The target is a flagellar synthesis protein from Oxalobacteraceae.

Target sequence: MDSHEVLSLYESVADITRQMLDAARVGNWEQLAELESRCSTQVAMIKDGEPSAAMTGVVRERKVKIIRKILEDDRQIRDITEPWMARLTTIMNNASNDRNAAQTNPTS

Starting binder sequence: MEEEIEIAKPIIKLLPRIIALMMEIAEIAAKNERGDEIIERYGEEMEEWSEELEELEKKLKKLLKR

Structure prediction before any mutation:
């Protein structure tokens, strides 16, 4: 895989990651799942196909810029996801309480 | 209540996939930046997420067993 193909993969991941952020913002879980699957494929291609030799010069600088953009978007996805985690915890706690209340005379 | 649980199931399955993807991206960043700072921060946050998800999965499994 040459440098242009590698940069194209990183740009694709950046684009998909941005779309994941947008989907997360509006709570479109179905789209987010599809985007994750597509992104995972691209990331796997990078990991398996990117040459071990370090890139230098302008190509490396461009790649690093793309990676930083991806990490910034990933962080925002995490920030949006944290309220989901809190909400899910609340839902699980409430459901657990309802189940306990439904048990016949646990303490009487 | 049951409606919220049905919405939660796909999210609980999806979040581990998203975290795994972000971990792989963090590994790629380390290879290119050699920035311990980026990996260290991101790795710690991902570990915390993973632990929270494991706890949520345990609670969900108990709930679904009835």
């Amino acid at each position: 895989m040459d440098s242009h193909e590698v940069l194209s993969l990183y740009e694709s991941v950046a684009d998909i990651t941005r779309q994941m952020l947008d989907a997360a913002r509006v709570g479109n879980w179905e789209q987010l799942a599809e985007l994750e699957s597509r992104c995972s494929t691209q990331v796997a291609m990078i990991k398996d196909g990117e040459p071990s030799a370090a890139m230098t010069g302008v190509v490396r600088e461009r790649k690093v810029k793309i990676i930083r953009k991806i990490l910034e978007d990933d962080r925002q996805i995490r920030d949006i996801t944290e309220p989901w985690m809190a909400r899910l915890t609340t839902i699980m706690n409430n459901a657990s309480n309802d189940r306990n209340a439904a048990q016949t005379n646990p303490t009487s | 209540m049951e409606e919220e649980i049905e919405i939660a199931k796909p999210i609980i399955k999806l979040l581990p996939r998203i975290i795994a993807l972000m971990m792989e991206i963090a590994e790629i960043a380390a290879k290119n930046e050699r920035g311990d700072e980026i990996i260290e921060r991101y790795g710690e946050e991902m570990e915390e997420w993973s632990e929270e998800l494991e706890e949520l999965e345990k609670k969900l499994k108990k709930l679904l067993k009835r």

All structures and binding outcomes described here are computed predictions, and none has been measured.

The first step changes binder isoleucine 28 to leucine and glutamate 33 to alanine, and the variant is predicted to bind about as strongly as the starting design, which remains the template. Leu28, on the first helix, retains target Ile46 and Lys47 but leaves Tyr10. In the following loop, Ala33 still meets target Val64 but cannot form the salt bridge to Arg68. Neither lost contact appears essential.

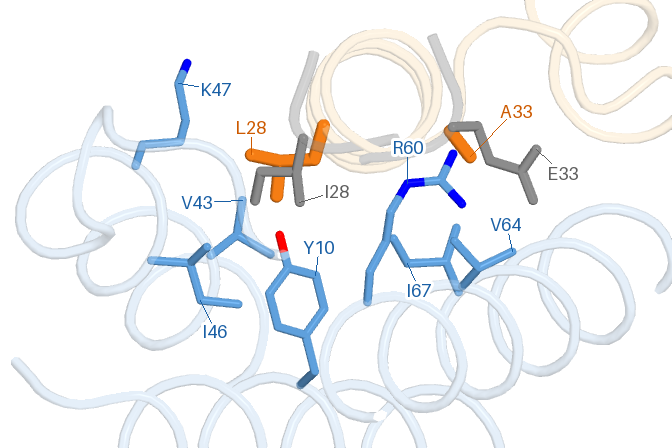
Isoleucine 28 to leucine and glutamate 33 to alanine near target Tyr10, Ile46, Lys47 and Val64, with old side chains gray, new ones orange and target residues blue. In every panel, a dashed line is a polar contact in that particular model; a bond that most other predictions lack is treated as absent in the text.

Given glutamate 4 to lysine and tyrosine 42 to histidine, the model would expect essentially unaltered binding, so the template stands. Either residue at position 4 lies against target Ile91, despite their opposite charges. On the third helix, His42 exchanges the tyrosine's hydrogen bond to target Asp74 for contact with Leu71 and Arg75, which may compensate.

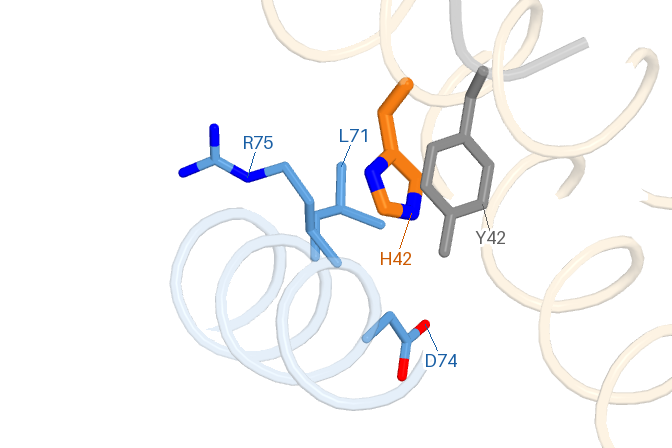
Tyrosine 42 to histidine, with target Leu71, Asp74 and Arg75.

Within the binder's second helix, changing isoleucine 38 to valine makes little difference to predicted affinity and is not retained. The isoleucine has no consistent target contact at this stage, and valine only grazes target Arg68.

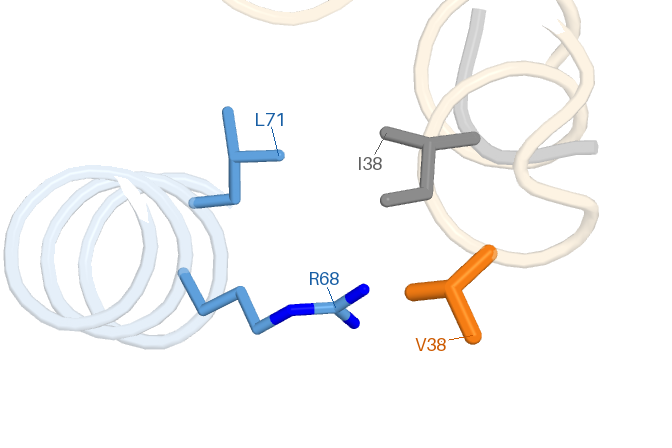
Isoleucine 38 to valine, with target Arg68 and Leu71.

The predicted affinity conferred by methionine 22 to leucine and leucine 56 to tyrosine roughly equals that of the template, which is kept. Leu22 adds target Arg78 to the existing contacts with Asp74 and Ile77. Tyr56 loses target Thr89 but still covers Met85, Leu88 and Met92, a greasy patch that apparently accepts a ring as well as an aliphatic chain.

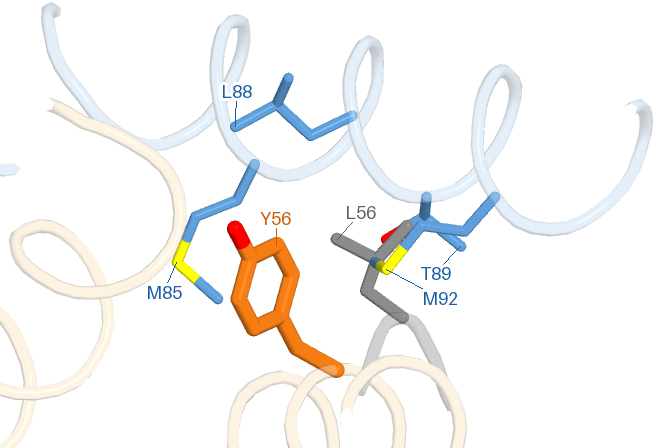
Leucine 56 to tyrosine, with target Met85, Leu88, Thr89 and Met92.

Binding after isoleucine 18 to leucine, asparagine 32 to glutamine and tryptophan 49 to phenylalanine is predicted to be stronger, and all three substitutions enter the template. Leu18 holds target Leu32 and now reaches Glu36. Gln32 keeps the hydrogen bond to target Lys63 and the contact with Ile67, while giving up hydrogen bonds to Tyr10 and Arg60. The smaller ring of Phe49 stays beside target Arg78 and trades Thr81 for Glu82 and Met85. A better nonpolar fit along the helices is plausible, but no single substitution can be credited.

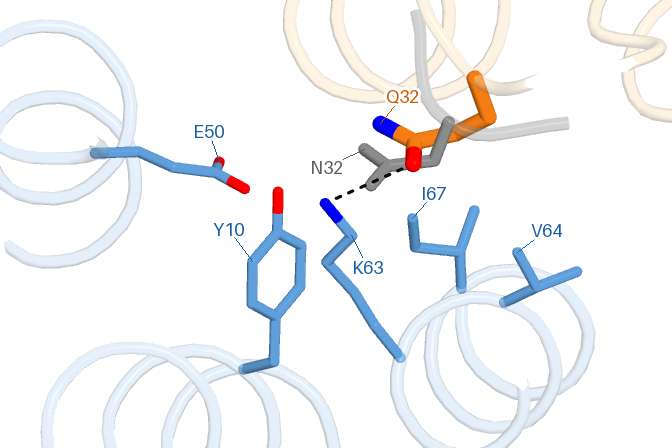
Asparagine 32 to glutamine, with target Tyr10, Glu50, Lys63, Val64 and Ile67.

The variant with leucine 21 to methionine and leucine 56 to asparagine is predicted to bind less strongly and is discarded. Met21 keeps target Met20 and Cys39 but lets go of Ser40 and Val43. Asn56 retains only target Met85, losing Leu88, Thr89 and Met92. A short polar amide is a poor cover for the patch that tolerated tyrosine, although either substitution could be responsible.

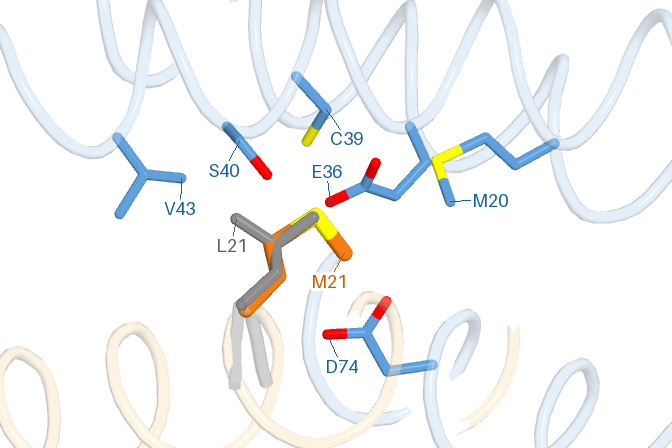
Leucine 21 to methionine, with target Met20, Cys39, Ser40 and Val43.

Given methionine 22 to phenylalanine, the model would expect much the same binding, and the template keeps methionine. The ring meets target Asp74 and Ile77 just as the flexible chain does, bringing no new partner.

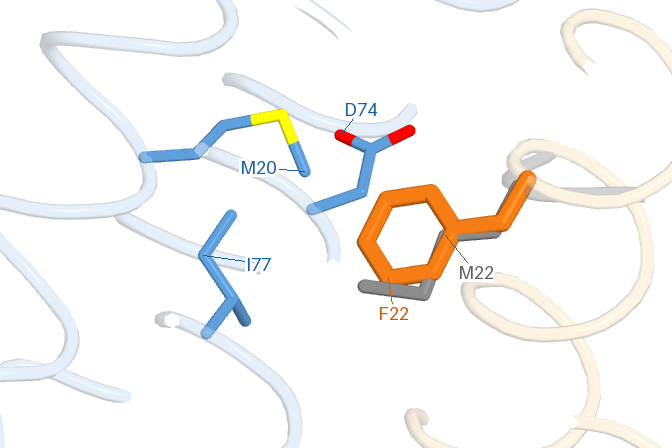
Methionine 22 to phenylalanine, with target Met20, Asp74 and Ile77.

Changing the binder's glutamine 32 to valine and tyrosine 42 to lysine decreases its predicted affinity, and both are dropped. Val32 nestles among target Tyr10, Met55, Lys63 and Val64, and its backbone bonds to Arg60, but the hydrogen bond to Lys63 is gone. Lys42 abandons target Leu71 and Asp74 and brings a positive charge near Arg78, while binder Glu45 loses its salt bridge to target Arg75. Since histidine was tolerated without the Asp74 hydrogen bond, repulsion and lost packing are likelier costs at position 42.

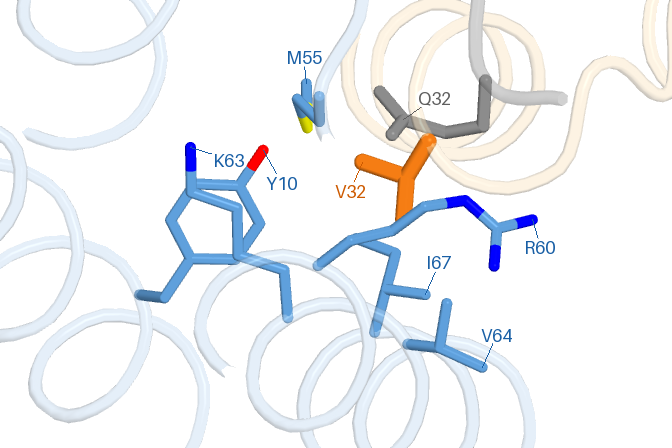
Glutamine 32 to valine, with target Tyr10, Met55, Arg60, Lys63 and Val64.

The affinity computed for methionine 46 to valine with arginine 66 to glutamine exceeds that of the template, and both are carried forward. Valine preserves the contact with target Arg78, and the terminal residue 66 has no lasting contact in either form, so the substituted sites do not explain the gain. The effect may be indirect, as binder Ile12, Met22 and Glu24 now settle against target Leu88, Arg78 and Lys47, respectively.

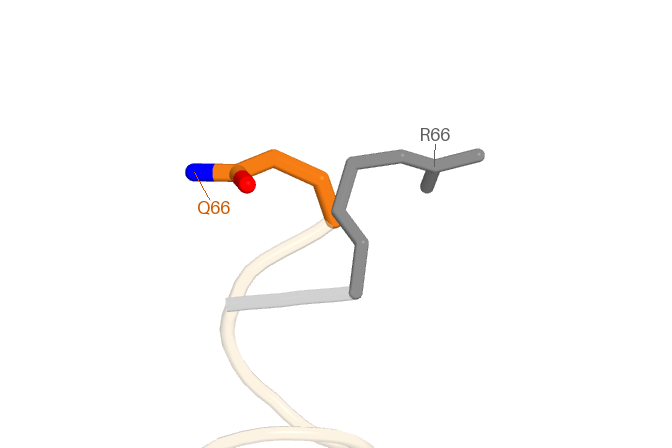
Arginine 66 to glutamine, with no target residue close enough to be drawn.

Binding after leucine 14 to tyrosine, arginine 17 to histidine and glutamate 45 to tryptophan is predicted to be far weaker, leaving the template in place. Tyr14 shifts from target Leu32 to Trp29 while keeping Ala33. His17 still touches target Glu36, but lacks the arginine's salt bridge to it and the hydrogen bonds to Ser37 and the Ala33 backbone. Trp45 merely rests against target Arg78, where glutamate paired with both Arg75 and Arg78. Removing complementary charges on both long helices probably accounts for much of the loss.

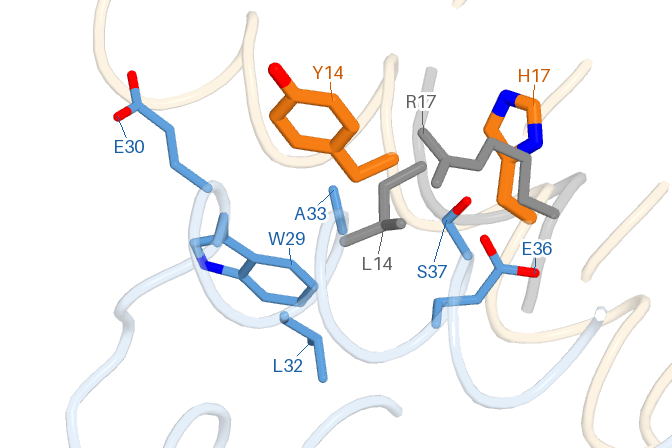
Leucine 14 to tyrosine and arginine 17 to histidine, with target Trp29, Leu32, Ala33, Glu36 and Ser37.

The glutamine 32 to glutamate and isoleucine 39 to valine variant is expected to bind less strongly and is set aside. Glu32 gains salt bridges to target Arg60 and Lys63, but leaves Ile67 and approaches the like charge of Glu50. Val39 loses the isoleucine's faint touch on target Leu71. Repulsion and the cost of stripping water from a carboxylate may outweigh the new ion pairs.

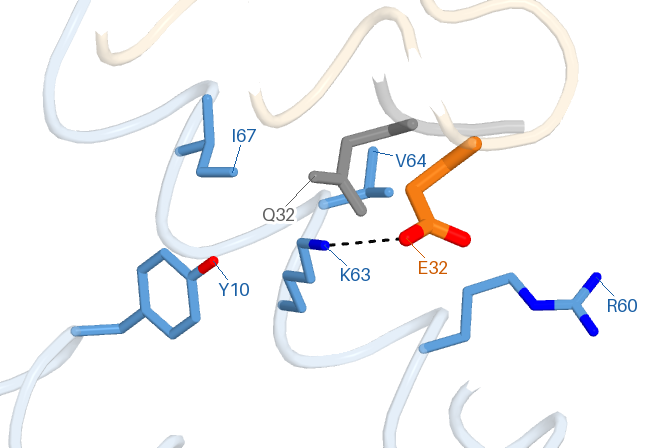
Glutamine 32 to glutamate, with target Tyr10, Arg60, Lys63, Val64 and Ile67.

Given glutamate 4 to alanine, the model would expect binding to hold steady, and the template is unchanged. Even a methyl group reaches target Ile91. Together with the earlier lysine, this suggests that neither length nor charge matters much here.

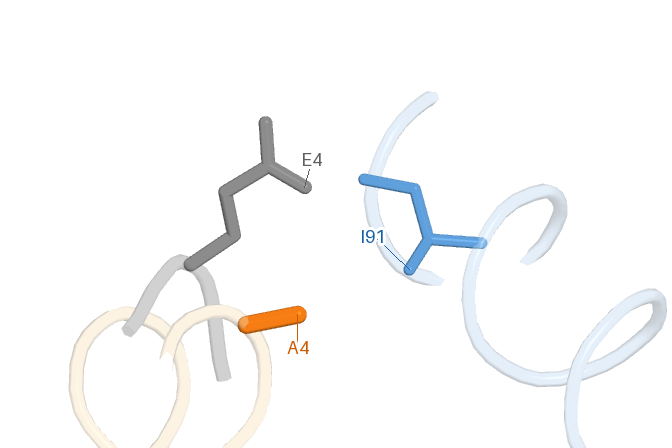
Glutamate 4 to alanine, with target Ile91.

Within the binder's third helix, changing leucine 53 to valine increases predicted affinity, and this variant becomes the template. Leucine sits firmly against target Met85, whereas valine only brushes it. The gain belongs to this substitution alone, yet no new contact explains it. One possibility is that a smaller side chain eases crowding around that methionine, which binder Leu15, Phe49 and Leu56 also touch.

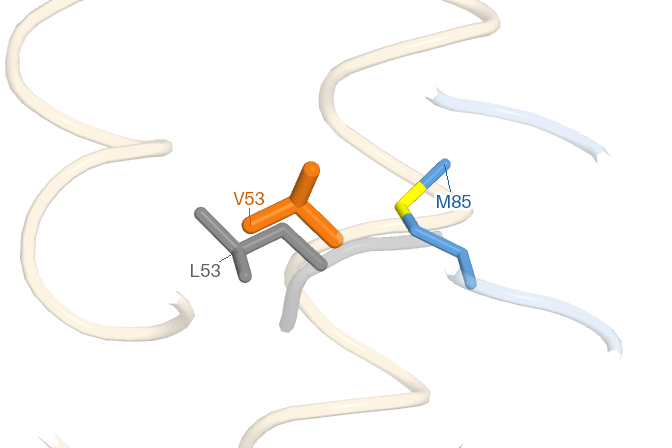
Leucine 53 to valine, with target Met85.

The predicted affinity conferred by isoleucine 7 to phenylalanine, methionine 22 to phenylalanine and phenylalanine 49 to tyrosine trails that of the template, so none is adopted. Locally the changes look harmless or helpful: Phe7 newly reaches target Trp29, Phe22 keeps the methionine's partners, and Tyr49 adds a hydrogen bond to target Thr81. Elsewhere, however, binder Leu18, Glu33 and Ile38 lose contacts with target Leu32, Arg60 and Val64, respectively, hinting that the added bulk shifts how the binder sits.

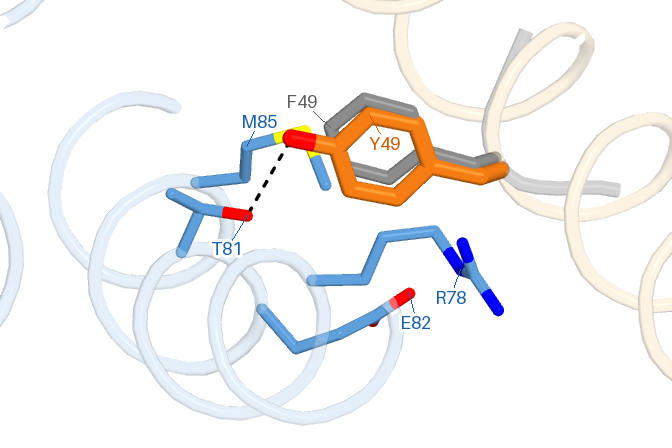
Phenylalanine 49 to tyrosine, with target Arg78, Thr81, Glu82 and Met85.

Binding after leucine 15 to phenylalanine, arginine 17 to isoleucine and leucine 21 to methionine is modelled as much weaker, and the template is retained. Phe15 spreads beyond target Met85 to Trp29, Thr81 and Leu88. Ile17 stays beside target Glu36 but cannot reproduce the arginine's salt bridge or hydrogen bonds, and Met21 again loses target Ser40 and Val43. Both variants lacking Arg17 fare very poorly, which implicates its polar network without isolating it.

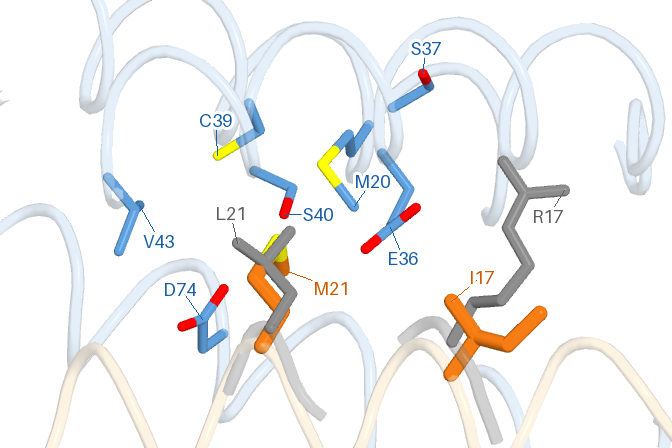
Leucine 21 to methionine and arginine 17 to isoleucine, with target Met20, Glu36, Ser37, Cys39, Ser40 and Val43.

The variant with glutamate 24 to lysine, glutamate 27 to methionine and leucine 60 to methionine is predicted to bind far less strongly and is not pursued. In the template, both glutamates form salt bridges with target Lys47 from successive turns of the first helix. Lys24 instead lies against target Val43, and Met27 makes no sustained contact. Because Met60 preserves the contact with target Met92, the loss of acidic partners for Lys47 is the more likely cause.

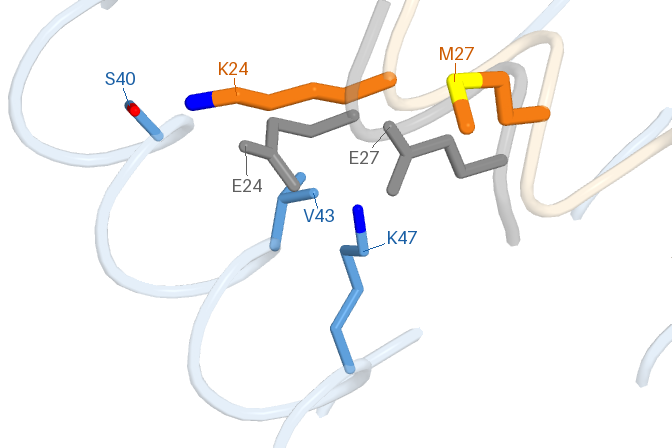
Glutamate 24 to lysine and glutamate 27 to methionine, with target Ser40, Val43 and Lys47.

Given isoleucine 11 to tryptophan and glutamate 40 to aspartate, the model would expect no appreciable change in binding, and neither is kept. Trp11 meets target Trp29 and Trp84, as isoleucine does, so this aromatic site seems to allow a larger residue without rewarding it. Loop position 40 stays clear of the target with either acid.

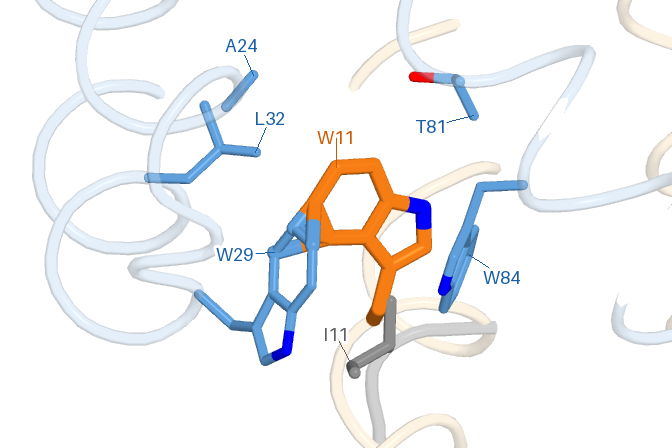
Isoleucine 11 to tryptophan, with target Trp29, Leu32, Thr81 and Trp84.

Changing the binder's isoleucine 11 to leucine, alanine 29 to glutamine and leucine 63 to phenylalanine sharply decreases its predicted affinity, so the template stays. Leu11 keeps both target tryptophans. Gln29 presses on target Ile67, where alanine only skimmed Ile67 and Leu71. Phe63 retains target Met92 and Ala95 but trades Ser96 for closer packing with Arg99. Larger residues at opposite ends of the interface may unseat the first helix, since binder Leu18, Leu21 and Glu24 all lose contacts.

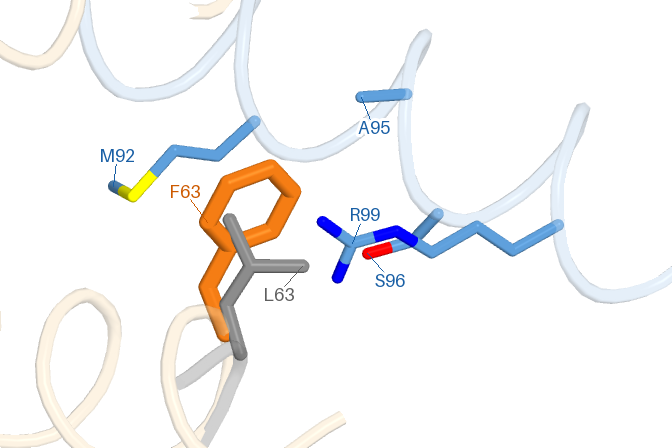
Leucine 63 to phenylalanine, with target Met92, Ala95, Ser96 and Arg99.

The affinity computed for methionine 22 to phenylalanine, made alone on the current template, trails that of the template, and methionine is kept. The ring preserves contact with target Asp74, Ile77 and Arg78, but binder Leu18, Glu33 and Ile38 lose the same contacts as in the triple variant containing Phe22. This substitution was neutral before positions 46, 53 and 66 changed, so tolerance of a rigid ring here appears to depend on the rest of the binder.

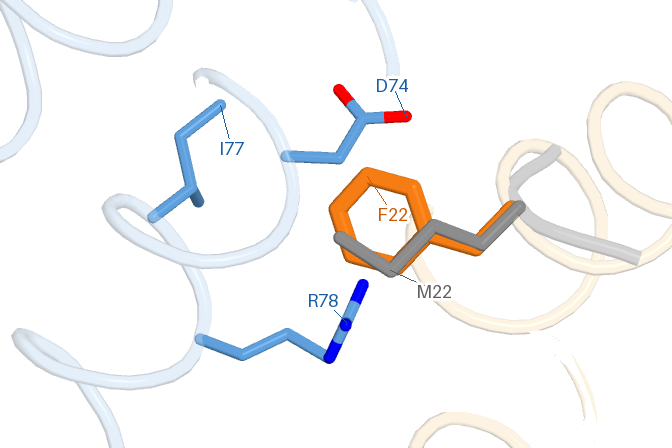
Methionine 22 to phenylalanine, with target Asp74, Ile77 and Arg78.

The best design overall carries isoleucine 18 to leucine, asparagine 32 to glutamine, methionine 46 to valine, tryptophan 49 to phenylalanine, leucine 53 to valine and arginine 66 to glutamine. Its interface is confidently modelled, and it is predicted to bind far better than the starting design.

Final binder sequence: MEEEIEIAKPIIKLLPRLIALMMEIAEIAAKQERGDEIIERYGEEVEEFSEEVEELEKKLKKLLKQ

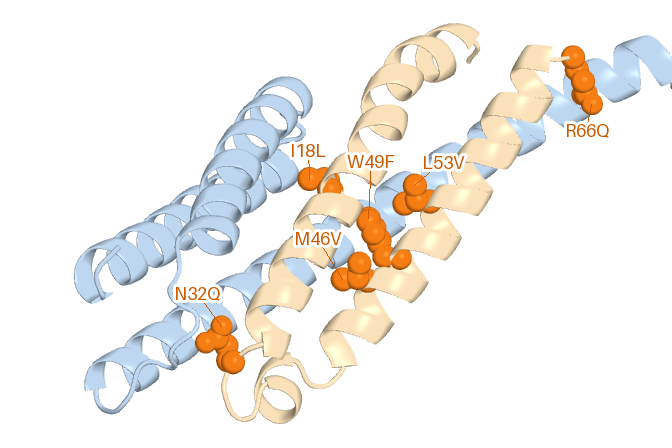
The whole final complex, with the target pale blue, the binder pale orange and the side chains that differ from the start as orange spheres.

For this target, the predictions favor a nonpolar face bordered by matched charges. On the binder's first helix, hydrophobic residues at 11, 14 and 18 cover target Trp29, Trp84 and Leu32, Leu21 spans target Met20 to Val43, and flexible Met22 lies against target Ile77. On the third, Phe49, Leu56, Leu60 and Leu63 follow the target from Arg78 through Met85 to Ala95, with a small valine preferred at 53. The favored polar residues are Arg17 for target Glu36, Glu24 and Glu27 for target Lys47, Glu45 for target Arg75 and Arg78, and neutral Gln32 for target Lys63. Position 4 is permissive. Although most of the evidence comes from combined substitutions, the predictions argue against removing those charges, placing lysine at 42 or a short polar residue at 56, and adding bulk at 22, 29 or 63, even where a new local contact appears.